Shaping a minibinder against a MaoC-like protein

Our starting design is a 72-residue minibinder that lays a strand alongside a strand of its target and rests two helices on the neighbouring helical surface. The target is a MaoC-like domain-containing protein from Actinomycetota.

Target sequence: MPTLAKTVTREDVNAYADASGDQNSLHQDDEVARSVGFSGVIAHGMFTMAHLTSCLIGWLGDPTGLTRLRVQFRAPVYMGETIVASGAVRSLDPDTRRAVLDVWVTLERDGRTEFPIRRGEAEVQLA

Starting binder: ELREAVREFYRLARANPGRVRFRRPGGEPADFSSPLYDFEINLNFSPEELEEEGEKFRRAFRAFAAAFKALQ

A model of the two together, with the target as the first chain:
């Protein structure tokens, strides 16, 4: 599965907050985010999940192929950071052509790899 | 565009609570609002479950994800 990178902007997060109705202060107010231990506002977990899903759908070529997705949100994404969606085939049934993928989202911060999405799993139907 | 795709997906997910699961760090069930710890969606509709609503749900989730492709 090819990787897909996205640099997250304040404008992206504001657009998602408006579209979803999720106006939690963690996504709006740097001072509130700092008060709970973040260095500034963070992206919604669902924003990061949607990026991973669009990577999957782009790779599949058939949007009906994605049949199940499970993700774990484990690290914050700050404004200006670049998230990279990735995946690898865990198993493939050669008769049905159903596959299970390991999927994840990473970013680099202070020389370390962080996992906004960790231990994700997708079930797909290949053509 | 993005607004419409997100809102339609959220509406249909609320109408199909067995298909979408959110969890907070304490393990309790959640809705779409932050903060979230886990998310799962199941799009394996059986033939008996494949009604107009099931197909709408599949389309909405894919449209939701596809709306972010324009940001690439």
């Amino acid at each position: 599965m090819p990787t897909l990178a996205k640099t997250v902007t304040r404008e992206d997060v504001n657009a998602y907050a408006d579209a979803s109705g999720d106006q939690n202060s963690l996504h709006q107010d740097d001072e509130v985010a700092r008060s709970v231990g973040f260095s500034g506002v963070i992206a919604h977990g669902m924003f990061t999940m949607a990026h991973l899903t669009s990577c999957l759908i782009g790779w599949l070529g058939d949007p009906t192929g994605l049949t199940r997705l499970r993700v774990q949100f484990r690290a914050p994404v700050y404004m200006g950071e670049t998230i990279v969606a990735s995946g690898a085939v865990r198993s493939l049934d050669p008769d049905t052509r159903r596959a299970v993928l390991d999927v994840w989202v990473t970013l680099e911060r202070d020389g370390r790899t962080e996992f906004p999405i960790r231990r994700g799993e997708a079930e797909v139907q290949l053509a | 565009e993005l607004r419409e795709a997100v809102r339609e997906f959220y509406r249909l997910a609320r109408a199909n609570p067995g298909r979408v699961r959110f969890r907070r760090p304490g393990g309790e069930p959640a809705d779409f609002s932050s903060p979230l710890y886990d998310f799962e969606i199941n799009l394996n509709f059986s033939p008996e479950e494949l009604e107009e609503e099931g197909e709408k749900f599949r389309r909405a989730f894919r449209a939701f994800a596809a709306a972010f492709k324009a940001l690439q």

All the structures and binding effects we will look at are computed predictions, not measurements.

Binder residues 37 to 41 pair with the target's stretch from L69 to F73, and binder F39 sits among the target's M46, M49, V71 and F73. The binder's first helix lies over target A19 and S20, while its third covers target Y16, F47, A50 and T53. Mutations are always in the binder, and each mutant is built on and compared with the current lead, initially this design.

We begin with F39Y/L43V, which is predicted to weaken binding. No reliable pose emerges, so the new contacts are unknown. F39 occupies a greasy site where a hydroxyl may be unwelcome, and L43 lies against target T67, where valine would have less reach. Either could be responsible, and we keep the starting design.

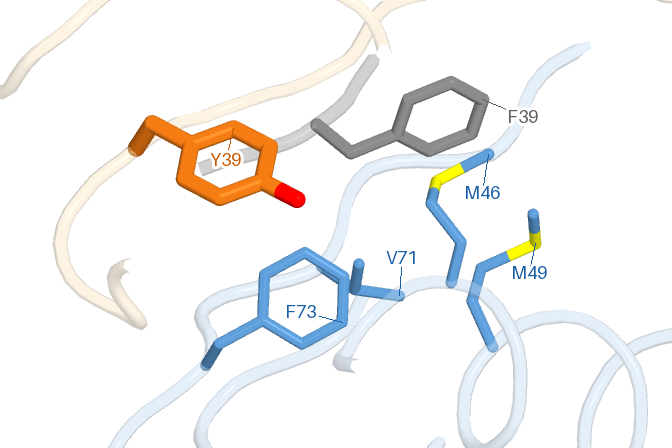
F39Y laid onto the earlier pose beside target M46, M49, V71 and F73, with the old side chain gray, the new one orange and target residues blue. Only one of the repeated predictions is pictured each time, with dashes for its possible hydrogen bonds; only those that persist from model to model count as bonds in the text.

With L36I/K69R, predicted affinity increases. Loop residue 36 moves from the target's M46 and F73 to its R74. Binder S34 gives up hydrogen bonds to target D22, while binder P35 settles against target F38 and I42. Residue 69, in the third helix, only grazes the target before and after. The rearranged loop may explain the gain, though the mutations are not separated. This becomes the current lead.

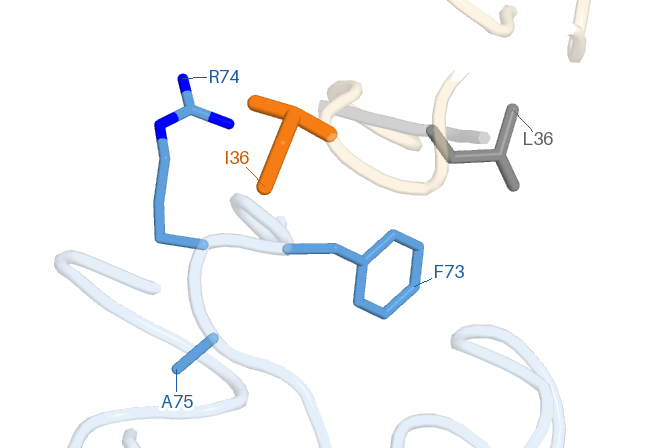
L36I near target F73, R74 and A75, with the old binder laid onto the new pose.

I36F/L71S leaves predicted affinity about the same. The phenylalanine spreads across target F38, F73, R74, A75 and P76, but residue 71 loses its backbone hydrogen bond to target K6. A gain and a loss may be cancelling, or both may be minor. The lead stays.

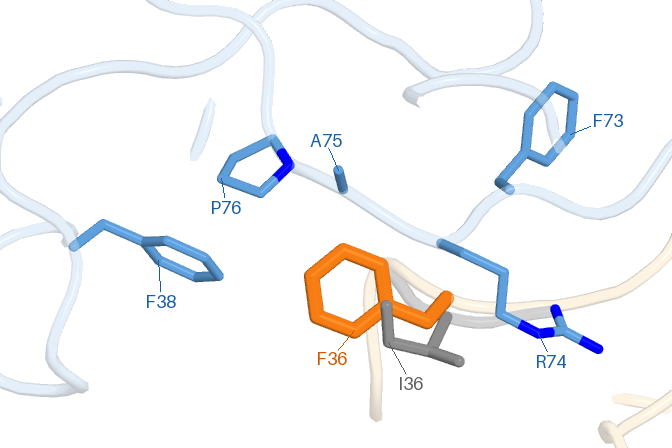
I36F with target F38, F73, R74, A75 and P76.

Pairing the same phenylalanine with a strand mutation, I36F/Y37G, also makes little difference to predicted binding. F36 again covers more surface. Glycine gives up the tyrosine's packing on target F73 but retains the backbone hydrogen bonds, which need no side chain. Neither mutation is kept.

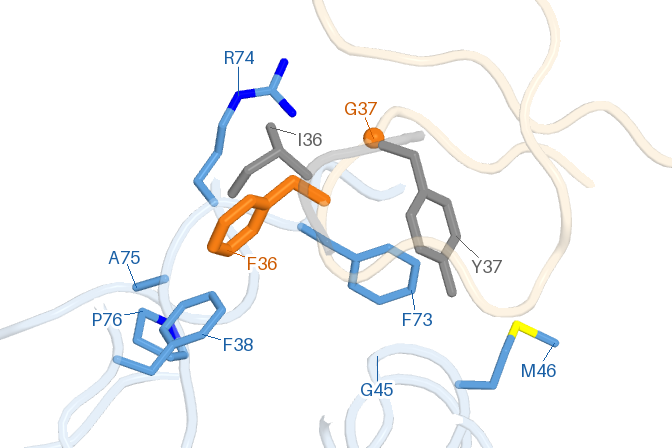
I36F/Y37G with target F38, M46, F73, R74 and P76.

For F22W/F61Y, predicted affinity is essentially unchanged. Residue 22, on the first strand, still touches target M46. Residue 61, in the third helix, stays on target M49 and T53 and adds a hydrogen bond to that threonine. Such a bond may only repay the cost of taking the hydroxyl out of water. The lead stands.

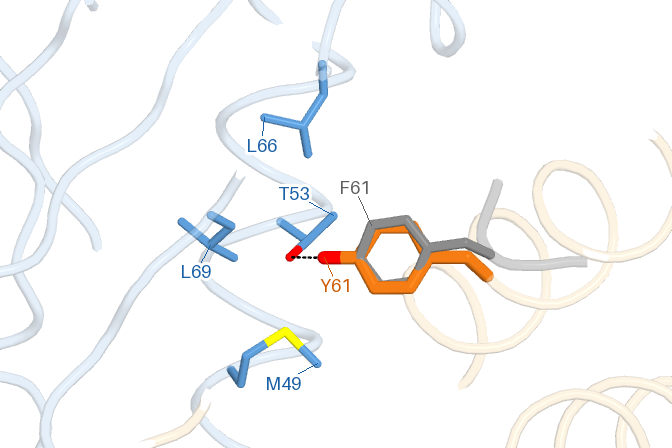
F61Y beside target M49, T53, L66 and L69.

F32L/F68W is predicted to bind about as well as the lead. Loop residue 32 only brushes target N24 in either form. Tryptophan at 68 keeps the contacts with target Y16, F47 and A50 and reaches target A15, which binder L2 leaves. There seems to be room for the larger ring, but the pair is set aside.

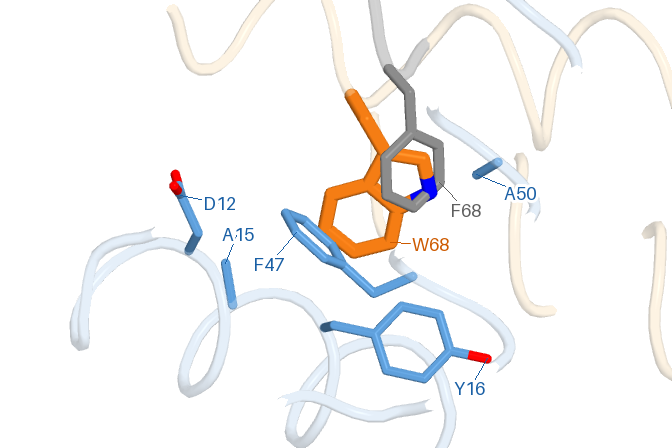
F68W among target A15, Y16, F47 and A50.

A65Y, on its own, has no clear effect on predicted affinity. Alanine in this third-helix position touches just target T53, whereas tyrosine also reaches target S54 and I57. Meanwhile, binder R58 and R62 lose contact with target T64, so fitting the ring may cost as much as it brings. Alanine stays.

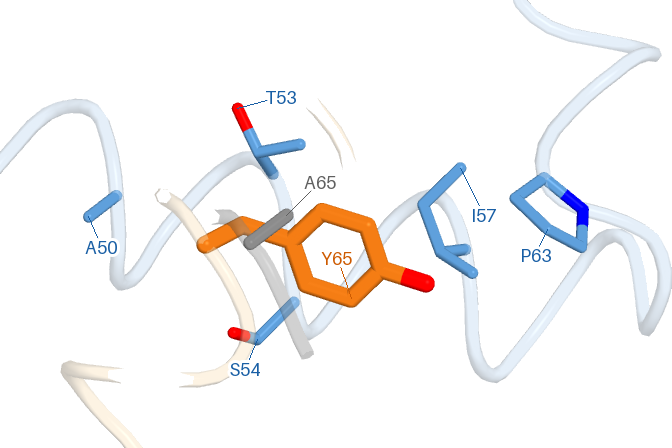
A65Y with target A50, T53, S54, I57 and P63.

I36F/R62Y is predicted to strengthen binding. F36 makes the broad contact we have already seen. In the third helix, tyrosine keeps the arginine's packing on target P63 and T64, adds target I57, and hydrogen bonds to the backbone of target P63 and L66. A rigid ring with a polar tip plausibly suits this mix of nonpolar surface and exposed backbone. Both mutations enter the current lead.

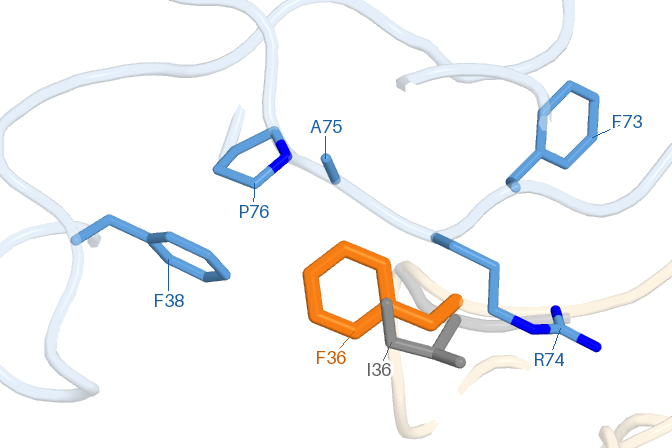
I36F against target F38, F73, R74, A75 and P76.

Predicted affinity decreases with Y10K/N42D. In the first helix, lysine trades the tyrosine's hydrogen bond to target Y16 for one to the backbone of target S20. Strand residue 42, already peripheral, loses its light contact with target R68. Both mutations introduce a charge without forming a salt bridge to the target, but we cannot say which matters. Both are dropped.

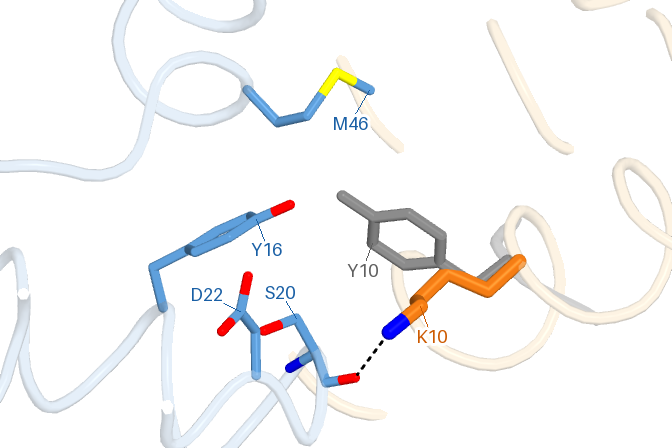
Y10K near target Y16, S20, D22 and M46.

Y62R restores the original arginine and is predicted to weaken binding. Arginine touches only target P63, without the tyrosine's other packing or its hydrogen bonds to the target backbone. Because F36 is still present, this isolates a contribution from Y62 and suggests that it supplied much of the earlier gain. We keep the tyrosine.

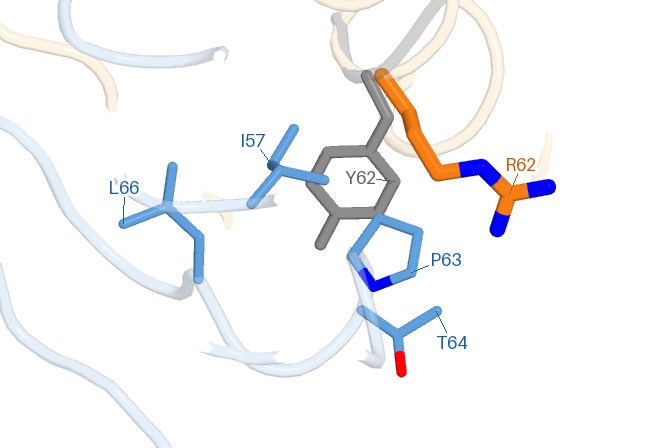
Y62R with target I57, P63, T64 and L66.

Returning to position 65 with A65I, we see predicted affinity increase. Where alanine meets only target T53, isoleucine also packs against target M49, A50 and I57. Compare tyrosine, which touched neither of those first two additions and brought no benefit in an earlier lead. The inference is that a compact, branched hydrocarbon fills this space better than a methyl group or a long ring. I65 joins the current lead.

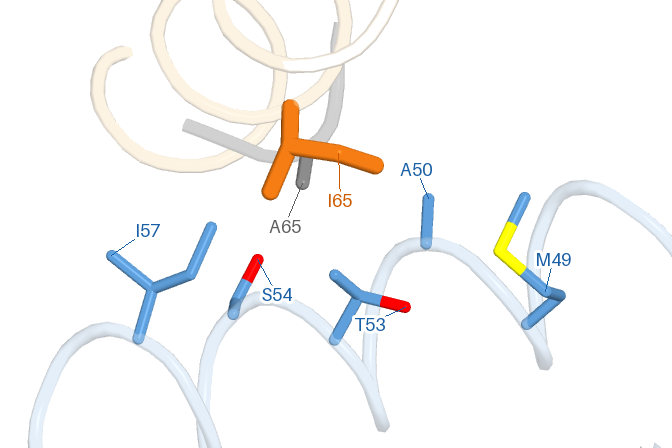
A65I among target M49, A50, T53, S54 and I57.

D38F/I65T is predicted to weaken binding sharply. Strand residue 38 loses its salt bridge with target R74. Threonine, smaller and more polar than isoleucine, lets go of target M49 and A50, and binder P35 also leaves target F38 and I42. With a charge pair and nonpolar packing lost together, we cannot divide the blame. The lead is retained.

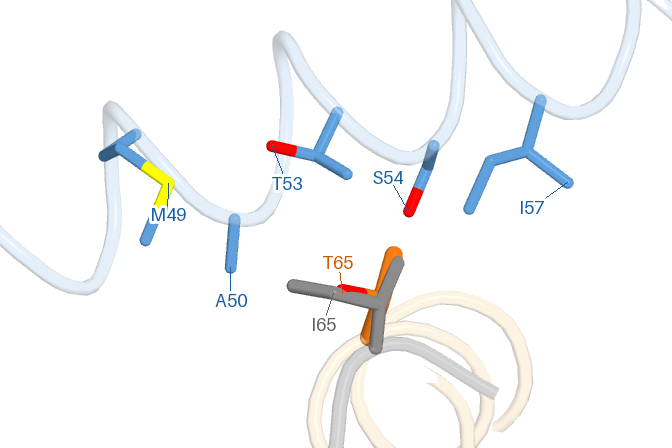
I65T with target M49, A50, T53, S54 and I57.

Y10Q/E53G is predicted to strengthen binding. Glutamine gives up the tyrosine's contacts with target Y16 and M46 and hydrogen bonds to the backbone of target S20. Lysine made that bond too, in a mutant predicted to bind more weakly, so the bond alone is no explanation. Loop residue 53 has no persistent contact with the target in either form. The contacts leave this gain unexplained, and both mutations go into the current lead.

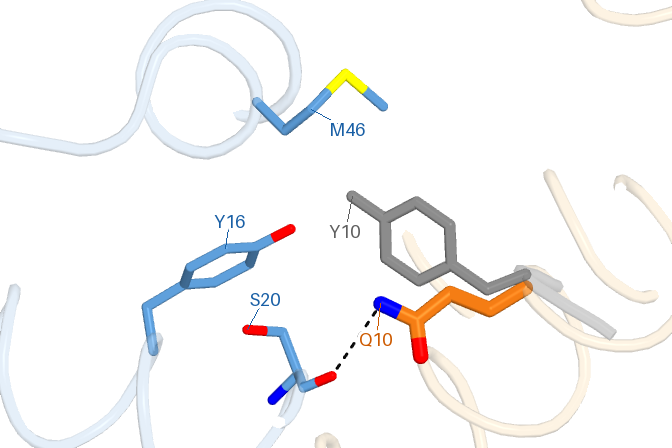
Y10Q beside target Y16, S20 and M46.

With F36W/R69L, predicted affinity decreases steeply. Tryptophan touches the same target residues as phenylalanine, F38, R74, A75 and P76, and leucine stays on target S54 as arginine did. Binder Y62 loses its hydrogen bond to target L66, but little else accounts for so large a change. We discard the pair.

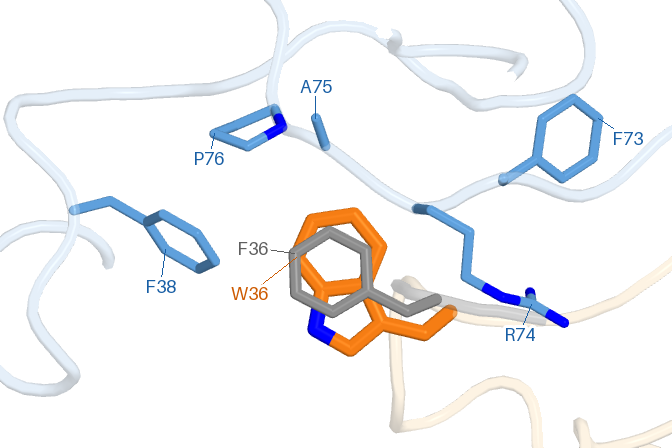
F36W with target F38, F73, R74, A75 and P76.

Y37F removes just a hydroxyl, yet it is predicted to weaken binding greatly. Strand pairing and packing with target F73 both survive, although the bond from binder Y62 to target L66 again disappears. It is tempting to call the hydroxyl essential, but glycine was tolerated here in an earlier double mutant. The cause remains unclear, and Y37 stays.

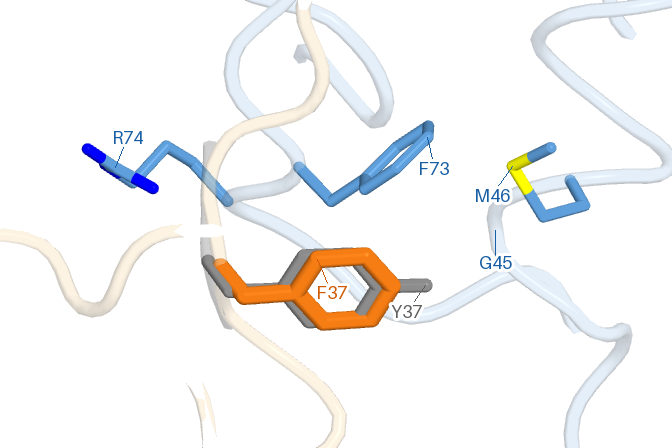
Y37F near target G45, M46, F73 and R74.

F68L/Q72L lowers predicted affinity. Leucine at 68 holds on to target Y16 and A50 but loses target F47 and H51. The terminal leucine picks those up while replacing a hydrogen bond to target K6 with packing. A flexible chain end may be a poor substitute for a ring anchored on a helix, though neither mutation is tested alone. The lead is unchanged.

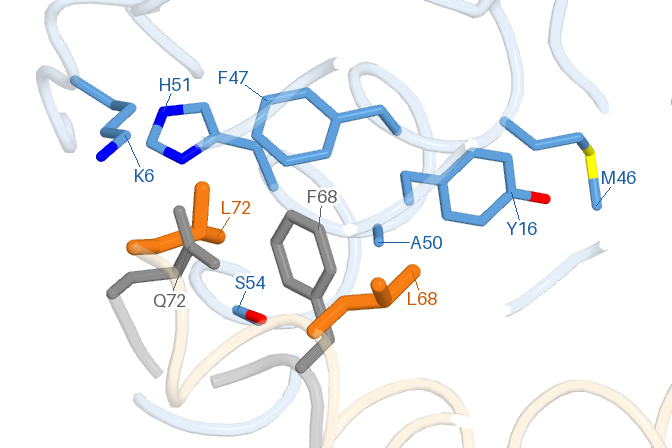
F68L/Q72L with target K6, Y16, F47, A50 and H51.

F36I/Y37E is predicted to weaken binding. Isoleucine leaves the patch around target P76 for target M46 and F73, and the loop returns toward its starting arrangement, with binder S34 bonding to target D22 and binder P35 leaving target L26 and F38. Glutamate preserves strand pairing but loses the ring's packing on target F73. Either loss could contribute, and we keep neither mutation.

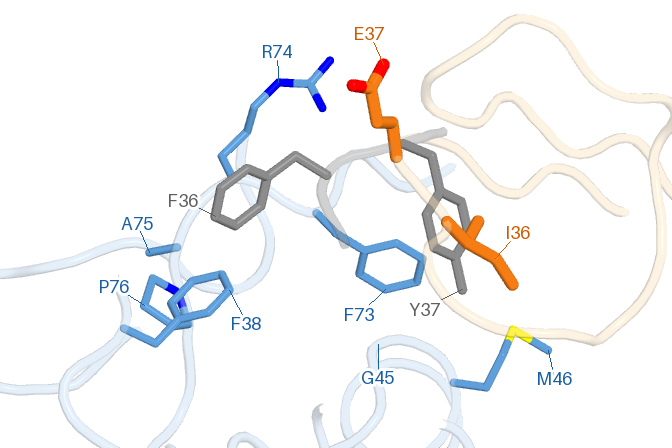
F36I/Y37E with target F38, M46, F73, R74 and P76.

P35L/N44H brings a large decrease in predicted affinity. Leucine touches the same target residues as proline, L26, F38 and I42, and histidine, just past the paired strand, even adds a hydrogen bond to target E123. Elsewhere, binder F22, D38 and Y62 lose contacts. Proline's rigidity may help organise the loop, although this pair cannot establish that. The mutant is set aside.

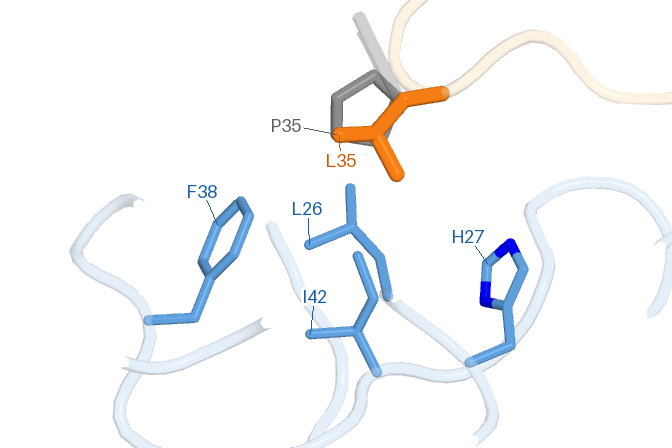
P35L beside target L26, H27, F38 and I42.

The best design overall is therefore the lead produced by Y10Q/E53G. Relative to the start it carries Y10Q/L36F/E53G/R62Y/A65I/K69R, and it is predicted to bind far more strongly, with a confidently modelled interface.

Final binder: ELREAVREFQRLARANPGRVRFRRPGGEPADFSSPFYDFEINLNFSPEELEEGGEKFRRAFYAFIAAFRALQ

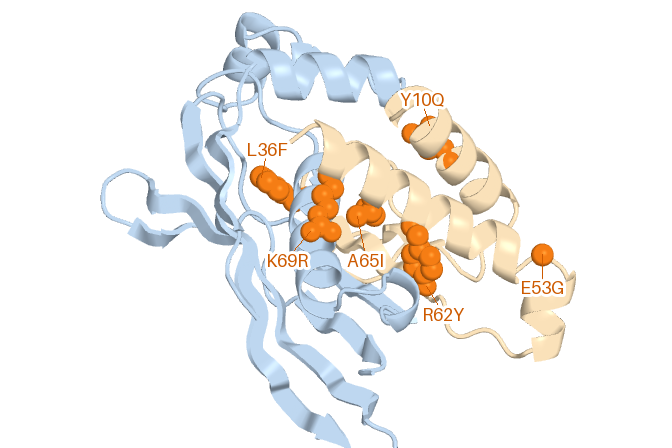
The whole final complex, with the target pale blue, the binder pale orange and side chains that differ from the start as orange spheres.

So what does this target want? The predictions favor a binder strand paired along target T67 to F73, with F39 in the nonpolar site by target M46 and M49, and acidic D38 and E40 facing target R74 and R68. Leading into that strand, they favor P35, F36 and Y37, with the proline and phenylalanine packed around target F38. On the first helix, neutral, polar Q10 accompanies a predicted gain, though only together with G53.

The clearest evidence comes from the third helix: a tyrosine at 62 that can both pack and reach the target's backbone, and a branched, nonpolar isoleucine at 65, flanked by aromatic residues at 61, 64 and 68. The predictions argue against arginine at 62 and phenylalanine at 37. More tentatively, since these changes came in pairs, they discourage replacing P35, F39 or R69, enlarging F36, shrinking F68, making position 65 polar or removing the charge at 38. Extra bulk or an extra hydrogen bond does not by itself ensure stronger predicted binding.